Engineer: The target is the PH domain of mouse RalGPS2, a Ras-specific guanine nucleotide-releasing factor.

Target sequence: AVTIQGVLRRKTLLKEGKKPTVASWTKYWAALCGTQLFYYAAKSLKATERKHFKSTSNKNVSVVGWMVMMADDPEHPDLFLLTDSEKGNSYKFQAGSRMNAMLWFKHLSAACQ

Starting antibody Fv: VH: QVQLQESGPGLVKPSETLSLTCTVSGFTDLTQIIHWVRQAPGKGLEWLGVIFNDVYPKYNTPFTSRLTISVDTSKNQFSLKLSSVTAADTAVYYCARLSQNTLDHWGQGTLVTVSS VL: EIVLTQSPDFQSVTPKEKVTITCRASQSVFNLLHWYQQKPDQSPKLLIKHASTLESGIPSRFSGSGSGTDFTLTINSLEAEDAATYYCQQLMYTPGTFGQGTKLEIK

A model of the two together, with the target as the first chain:
């Protein structure tokens, strides 16, 4: 069952332990199901495809063992940070509102454990 | 096998800059997030700051003008600099690893004394 | 800033007694409240994570409970080696914060 889903914007901070040469915000429809985080490219989604995200997702990943942190950036109160320390991948997410960021943080904290 | 080791001078003169290094070993992860904490003699623990992926520093409010935390990812070395020190900055300084919202591994700590 | 207030600041205890230490957060941290033990001249040691999960290698006489703003650390049947200072801690928000500490001594 889906724990939380919605639009997230993601920016890569580290990839395999290194800063990427070019990093830009990418918009996804994201869904957390158990310990799996699913991504779907939001600009290509229709409403019916969003209901069936598992069968049409562009990628998914287990977040077990990952680390999540509220960014506490006063200019961007909707940011949280998600890091896979083992593979050296780290991401900044915008959730659209502080309330949404806190909900994602809460559910991701549980899933990462 | 997992180790964090603080290093730096034990004595620093007032008005100068305190400079410490934390070296992390024994982990297989490609990146680590290290927090800095200090403890004045006989006092409690005081969180100083963290840098998230050398891009996103966060400092405790009283230190924002004096504290710099950085990381050299090629050497897995984390650095702390605290400028304009006074006797109030005398403390044991720790580095500690973040894992699942906890600080699960700590260095042994290094005492820094601020004195003429 | 999240303020963590521990109670008591100090307690002198007899071996085999049950000891309760409380931590109150100024706003909700969900279950992301952690407990550390620090013996004299040693680094802090993680005891309990996420309010109630015992860290590997920690004796079962230690337990934690609570959620939201009110948390409790319990030592069932205190042993002499448990004389230490205990801190609660949160890192959900920056700056991270510790409680002021609770020192336990043996009578």
């Amino acid at each position: 069952a889906v724990t939380i889903q919605g639009v997230l914007r993601r920016k890569t901070l580290l990839k395999e332990g290194k800063k990427p040469t070019v990093a830009s915000w990418t918009k996804y429809w994201a869904a957390l199901c158990g310990t799996q985080l699913f991504y779907y490219a939001a600009k290509s989604l229709k409403a019916t495809e969003r209901k069936h995200f598992k069968s049409t997702s562009n990628k998914n990943v287990s977040v077990v063992g990952w680390m999540v942190m509220m960014a506490d950036d006063p200019e961007h109160p909707d940011l949280f940070l998600l890091t896979d320390s083992e593979k050296g991948n780290s991401y900044k997410f915008q959730a659209g509102s502080r309330m949404n960021a806190m909900l994602w943080f809460k559910h991701l904290s549980a899933a990462c454990q | 096998q997992v180790q964090l080791q603080e290093s730096g001078p034990g004595l620093v003169k007032p008005s100068e800059t305190l400079s410490l290094t934390c070296t992390v070993s024994g982990f297989t992860d490609l990146t680590q997030i290290i927090h800095w904490v200090r403890q004045a003699p006989g006092k409690g623990l005081e969180w100083l700051g963290v840098i998230f992926n050398d891009v996103y520093p966060k400092y405790n409010t009283p230190f924002t003008s004096r504290l710099t935390i950085s990381v050299d990812t090629s050497k897995n070395q984390f650095s702390l600099k605290l400028s304009s020190v006074t006797a109030a900055d005398t403390a044991v300084y720790y580095c500690a690893r973040l894992s699942q919202n906890t600080l699960d591994h700590w260095g042994q700590g290094t005492l820094v004394t601020v004195s003429s | 800033e999240i303020v963590l207030t521990q109670s008591p600041d100090f307690q002198s205890v007899t071996p085999k007694e049950k000891v309760t230490i409380t931590c109150r957060a100024s706003q909700s941290v969900f279950n992301l409240l952690h407990w550390y033990q620090q013996k004299p001249d040693q680094s802090p040691k993680l005891l309990i994570k996420h309010a109630s999960t015992l860290e590997s290698g920690i004796p079962s006489r230690f337990s934690g409970s609570g959620s939201g703003t009110d948390f409790t650390l319990t030592i069932n049947s205190l042993e002499a080696e448990d004389a230490a200072t205990y801190y609660c801690q949160q890192l959900m928000y920056t700056p991270g914060t510790f409680g002021q500490g609770t020192k336990l001594e043996i009578k």

Analyst: All structures and outcomes here come from computation, with none measured in an experiment.

Engineer: Numbering sequentially along each chain, the first trial is H to N at VL position 50. What happens?

Analyst: It is predicted to be harmless. VL H50 rests against target Q113, which the smaller asparagine only grazes. That contact appears to matter little, and the start remains the working design.

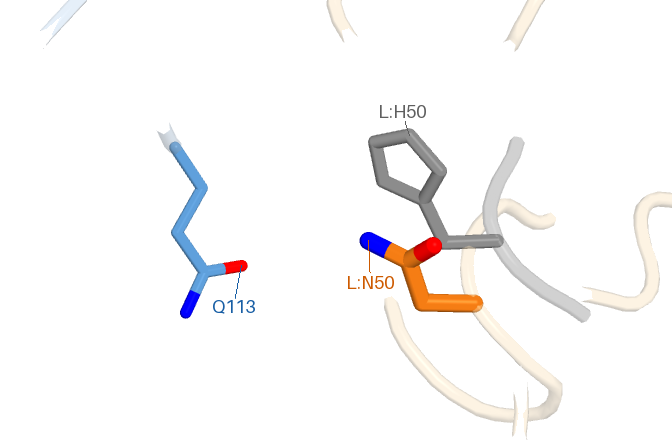
H to N at VL position 50 beside target Q113, with the old side chain gray, the new one orange and the target blue. Here and below, any dashes link polar atoms that lie close in one sampled model; a bond that most other predictions lack is treated as absent in the text.

Engineer: And L to V at VH position 98, in CDR-H3?

Analyst: The modelled interface improves, so valine enters the working design. Both side chains touch target M67. Elsewhere, VH F52, V55 and Y56 gain contacts with target M67, L14 and L13, respectively, although VH N53 loses its hydrogen bond to target S90. The shorter side chain may let CDR-H2 settle against this hydrophobic surface.

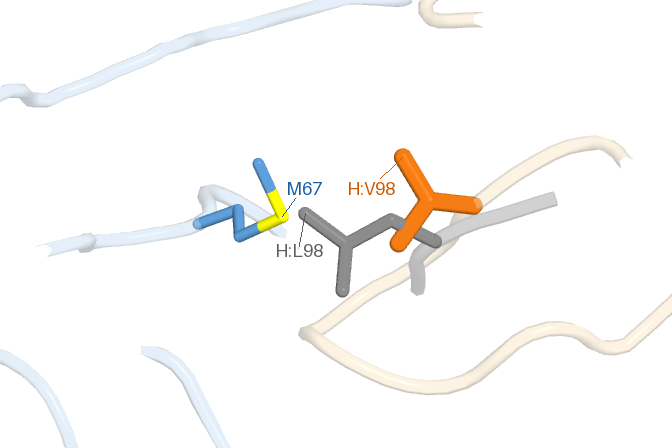
L to V at VH position 98, with target M67.

Engineer: What about P to T at VH position 57?

Analyst: Predicted binding is essentially unchanged. Neither residue keeps a lasting contact with the target, and neighbouring contacts show both gains and losses. Proline stays.

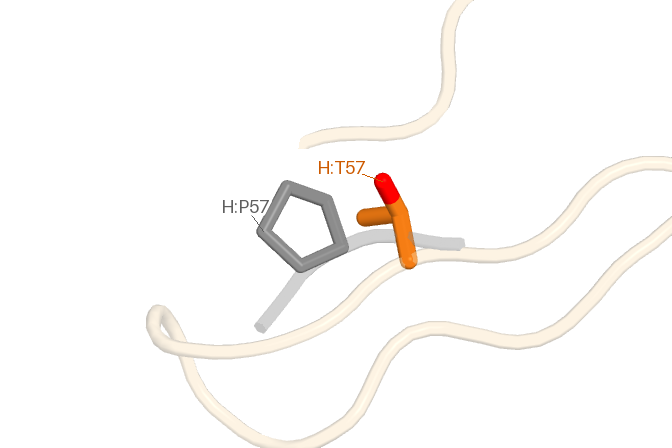
P to T at VH position 57, with no target residue near enough to draw.

Engineer: Also in CDR-H2, how does D to E at VH position 54 fare?

Analyst: It is predicted to diminish binding. Aspartate lies at the fringe of target L14 and K19, and glutamate only brushes K19. The charge is the same, so the added length may disturb the loop, where VH V55 and Y56 lose contact with target L14 and L13.

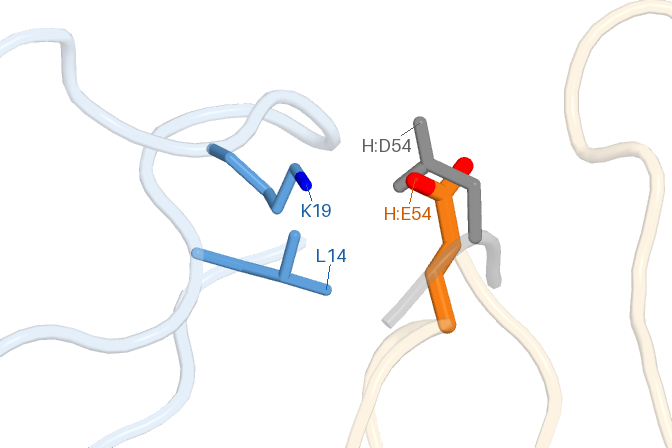
D to E at VH position 54, near target L14 and K19.

Engineer: What does L to N at VH position 30 do?

Analyst: The modelled interface deteriorates sharply. This CDR-H1 leucine lies against target E16, E86 and K87. Asparagine keeps the backbone hydrogen bonds to target S85 and E86 and adds a bond to the K87 backbone, but loses the packing against E16 and E86. Charged residues have nonpolar stems, which leucine probably covers better.

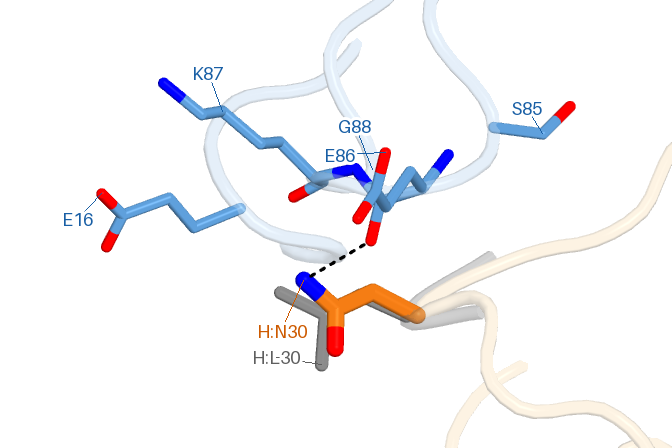
L to N at VH position 30, among target E16, S85, E86 and K87.

Engineer: Next door, D to Y at VH position 29?

Analyst: That is predicted to be very harmful. Tyrosine still touches target S85 and E86, but lacks aspartate's hydrogen bond to S85. Farther away, VH N101 loses its hold on target M67 and V68, suggesting that the bulky ring shifts how the antibody sits.

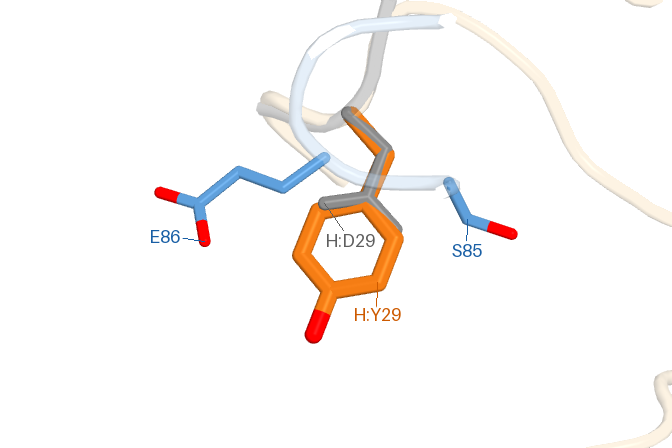
D to Y at VH position 29, beside target S85 and E86.

Engineer: How about Y to V at VH position 56?

Analyst: It is predicted to diminish binding. Tyrosine reaches target L13 and L81 and hydrogen-bonds to the backbone of A71, whereas valine makes no consistent contact. Although hydrophobic, it seems too short to span the gap.

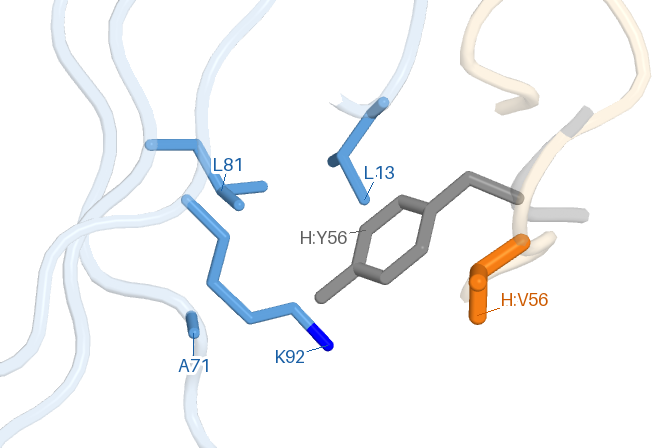
Y to V at VH position 56, with target L13, A71, L81 and K92.

Engineer: In CDR-H3, what comes of N to F at VH position 101?

Analyst: The modelled interface deteriorates greatly. Asparagine touches target M67 and hydrogen-bonds to the backbone of V68. Phenylalanine contacts both, plus target S109, but its ring cannot form that bond and may leave a backbone polar group covered without a partner.

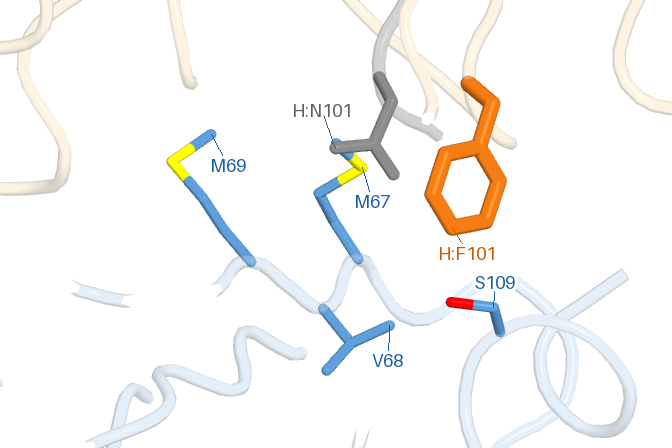
N to F at VH position 101, with target M67, V68, M69 and S109.

Engineer: What about D to G at VH position 29?

Analyst: It is predicted to be harmful. Without a side chain, the hydrogen bond to target S85 goes, along with most of the contact with S85 and E86. That loss may explain the result, though several hydrophobic contacts elsewhere also disappear.

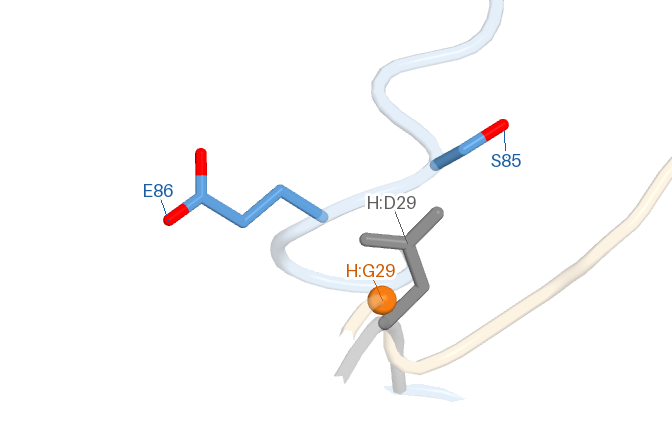
D to G at VH position 29, beside target S85 and E86.

Engineer: And N to S at VH position 53?

Analyst: This edit is predicted to diminish binding. Asparagine hydrogen-bonds to the backbone of target G17, while serine lies against target L14 instead. The shorter side chain probably cannot reach the same backbone partner.

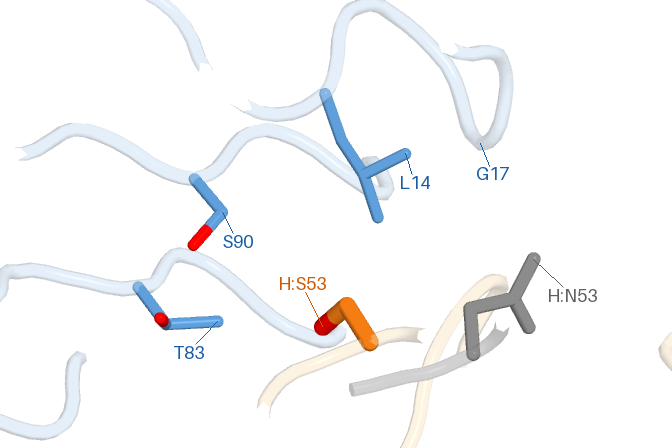
N to S at VH position 53, with target L14, G17, T83 and S90.

Engineer: What follows from D to F at VH position 54?

Analyst: The modelled interface deteriorates. The ring settles against target L14, which aspartate only skimmed, but VH V55 loses its own contact there. Phenylalanine may simply displace a neighbour while removing a negative charge near target K19.

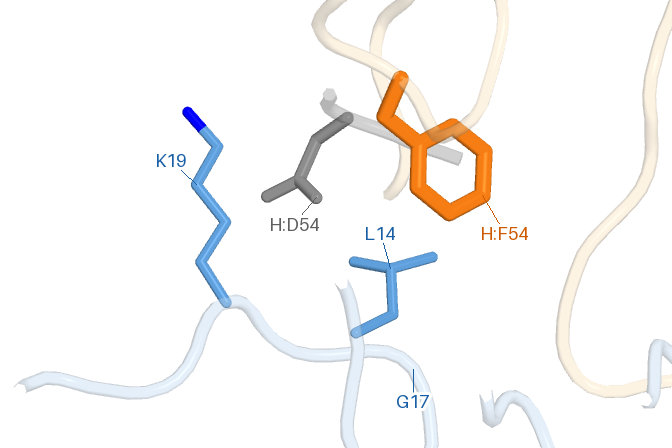
D to F at VH position 54, near target L14, G17 and K19.

Engineer: Over in CDR-L3, L to G at VL position 91?

Analyst: It is predicted to boost binding, and glycine joins the working design. Both residues make only glancing contact with target M69. VL Y93 gains a hydrogen bond to target R98, while VL T94 loses its bonds to target D72. Glycine may let the loop rearrange, but the contacts alone do not explain the gain.

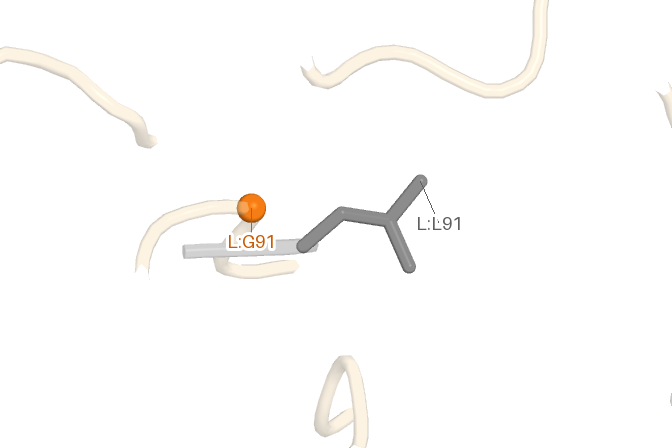
L to G at VL position 91, with no target residue near enough to draw.

Engineer: On that background, what does N to F at VH position 101 do?

Analyst: It is again predicted to be harmful, though less severely. The ring now spreads across target M67, V68, S109, C112 and Q113. Even this wider contact apparently fails to repay the lost hydrogen bond to the V68 backbone.

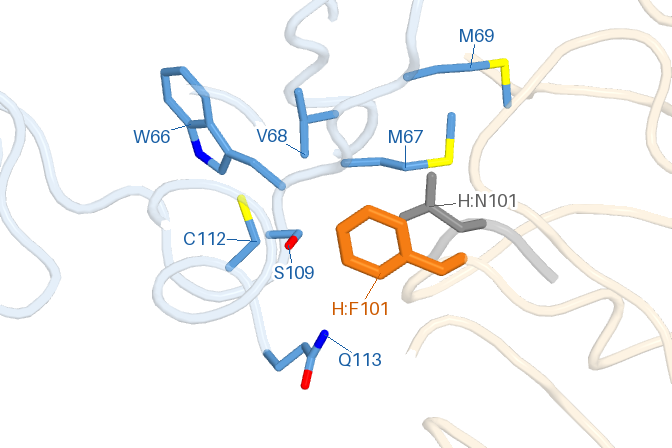
N to F at VH position 101, with target M67, V68, S109, C112 and Q113.

Engineer: And D to Q at VH position 54?

Analyst: The modelled interface deteriorates markedly. Glutamine trades faint contacts with target L14 and K19 for one with G17, and VH N53 and D29 lose their hydrogen bonds to target G17 and S85. Taken with glutamate and phenylalanine, this suggests a preference for a short, acidic residue, despite how little aspartate touches.

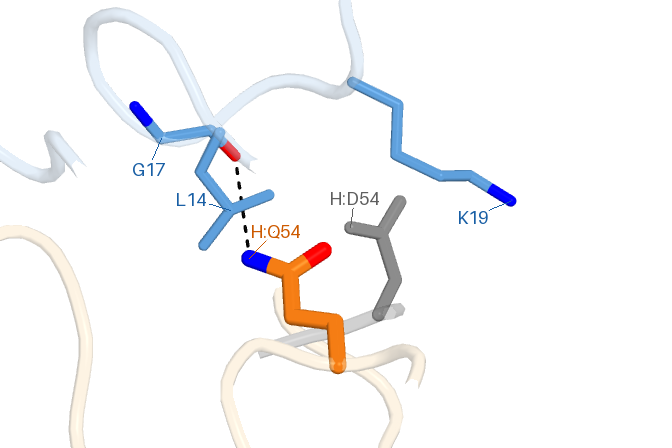
D to Q at VH position 54, near target L14, G17 and K19.

Engineer: How does I to S at VH position 33 turn out?

Analyst: It is predicted to diminish binding. Isoleucine sits against target T83, while serine merely grazes target M67. VH N53 also moves its hydrogen bond from the backbone of target G17 to that of N89. The nonpolar bulk may both cover the target strand and keep CDR-H2 in place.

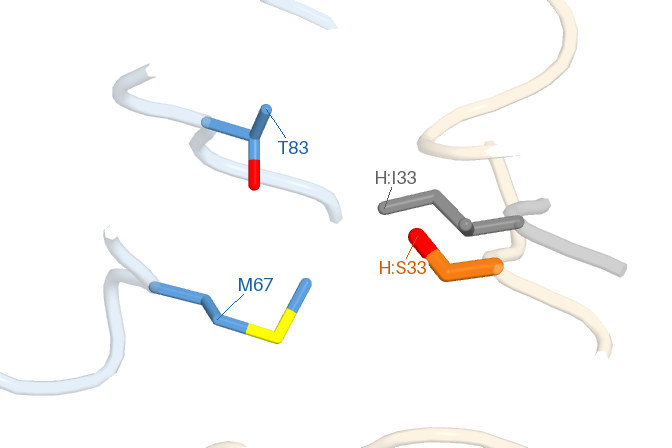
I to S at VH position 33, with target M67 and T83.

Engineer: What about P to R at VL position 95?

Analyst: That is predicted to be helpful, and the working design takes it on. Proline scarcely reaches target D72, whereas arginine lies against it and forms a salt bridge. Pairing with this acidic loop residue probably drives the gain, which comes even as VH D29 loses its hydrogen bond to target S85.

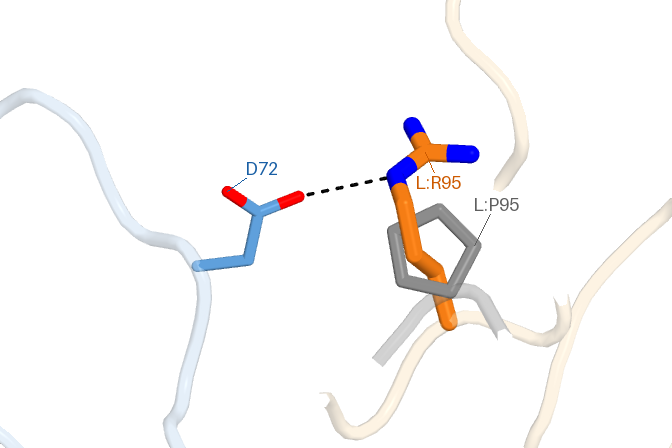
P to R at VL position 95, beside target D72.

Engineer: With that arginine in place, what does D to G at VH position 29 do?

Analyst: This time it is predicted to be harmless, though aspartate is kept. Contact with target S85 and E86 fades as before, but the hydrogen bond to S85 is already absent and nothing else shifts. There is plausibly less to lose, so an edit's cost can depend on its background.

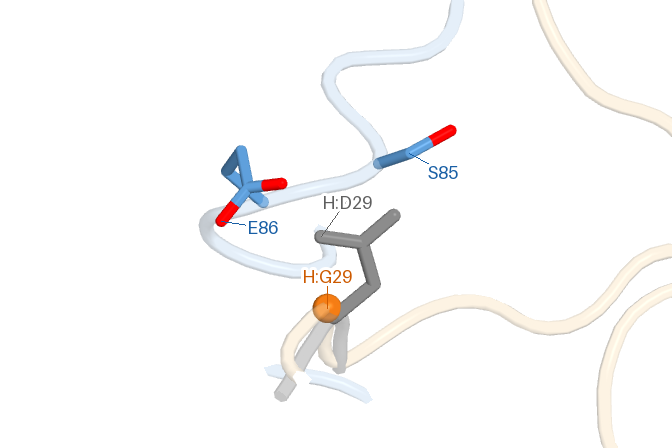
D to G at VH position 29, with target S85 and E86.

Engineer: Which design is best overall?

Analyst: The one combining L to V at VH position 98, L to G at VL position 91 and P to R at VL position 95. Its interface is modelled with confidence and is predicted to be far better than that of the start.

Final sequences: VH: QVQLQESGPGLVKPSETLSLTCTVSGFTDLTQIIHWVRQAPGKGLEWLGVIFNDVYPKYNTPFTSRLTISVDTSKNQFSLKLSSVTAADTAVYYCARVSQNTLDHWGQGTLVTVSS VL: EIVLTQSPDFQSVTPKEKVTITCRASQSVFNLLHWYQQKPDQSPKLLIKHASTLESGIPSRFSGSGSGTDFTLTINSLEAEDAATYYCQQGMYTRGTFGQGTKLEIK

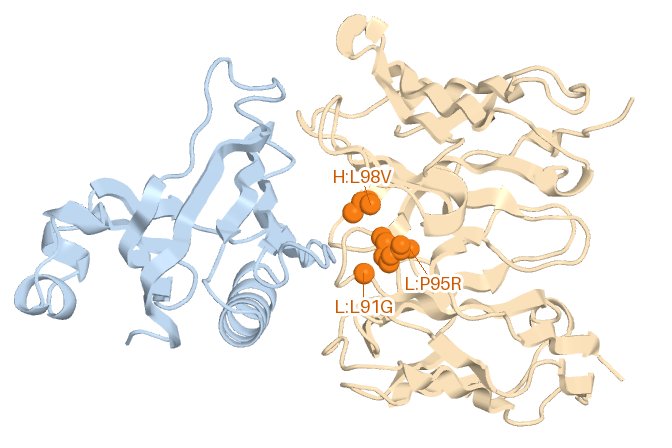
The whole final complex, with the target pale blue, the binder pale orange and the side chains that differ from the start as orange spheres.

Engineer: So what does this target want from a binder?

Analyst: The predictions favor well-sized, largely nonpolar side chains on its strands: valine at VH 98 against target M67, tyrosine at VH 56 across target L13 and L81, and isoleucine over serine at VH 33. Along the target's loops, they favor leucine at VH 30 and arginine at VL 95 opposite target D72. Glycine is preferred at VL 91, in a loop that pairs with the backbone of target M70. VL F30, L32 and M92 cover the helix around target F105, though no trial tests them.

They also favor asparagines at VH 53 and 101, bonded to the target backbone at G17 and V68, and aspartate at VH 54. They argue against larger residues at VH 54, tyrosine at VH 29, trimming VH 33 or 56, and trading a hydrogen bond to the target backbone for a ring that merely touches more.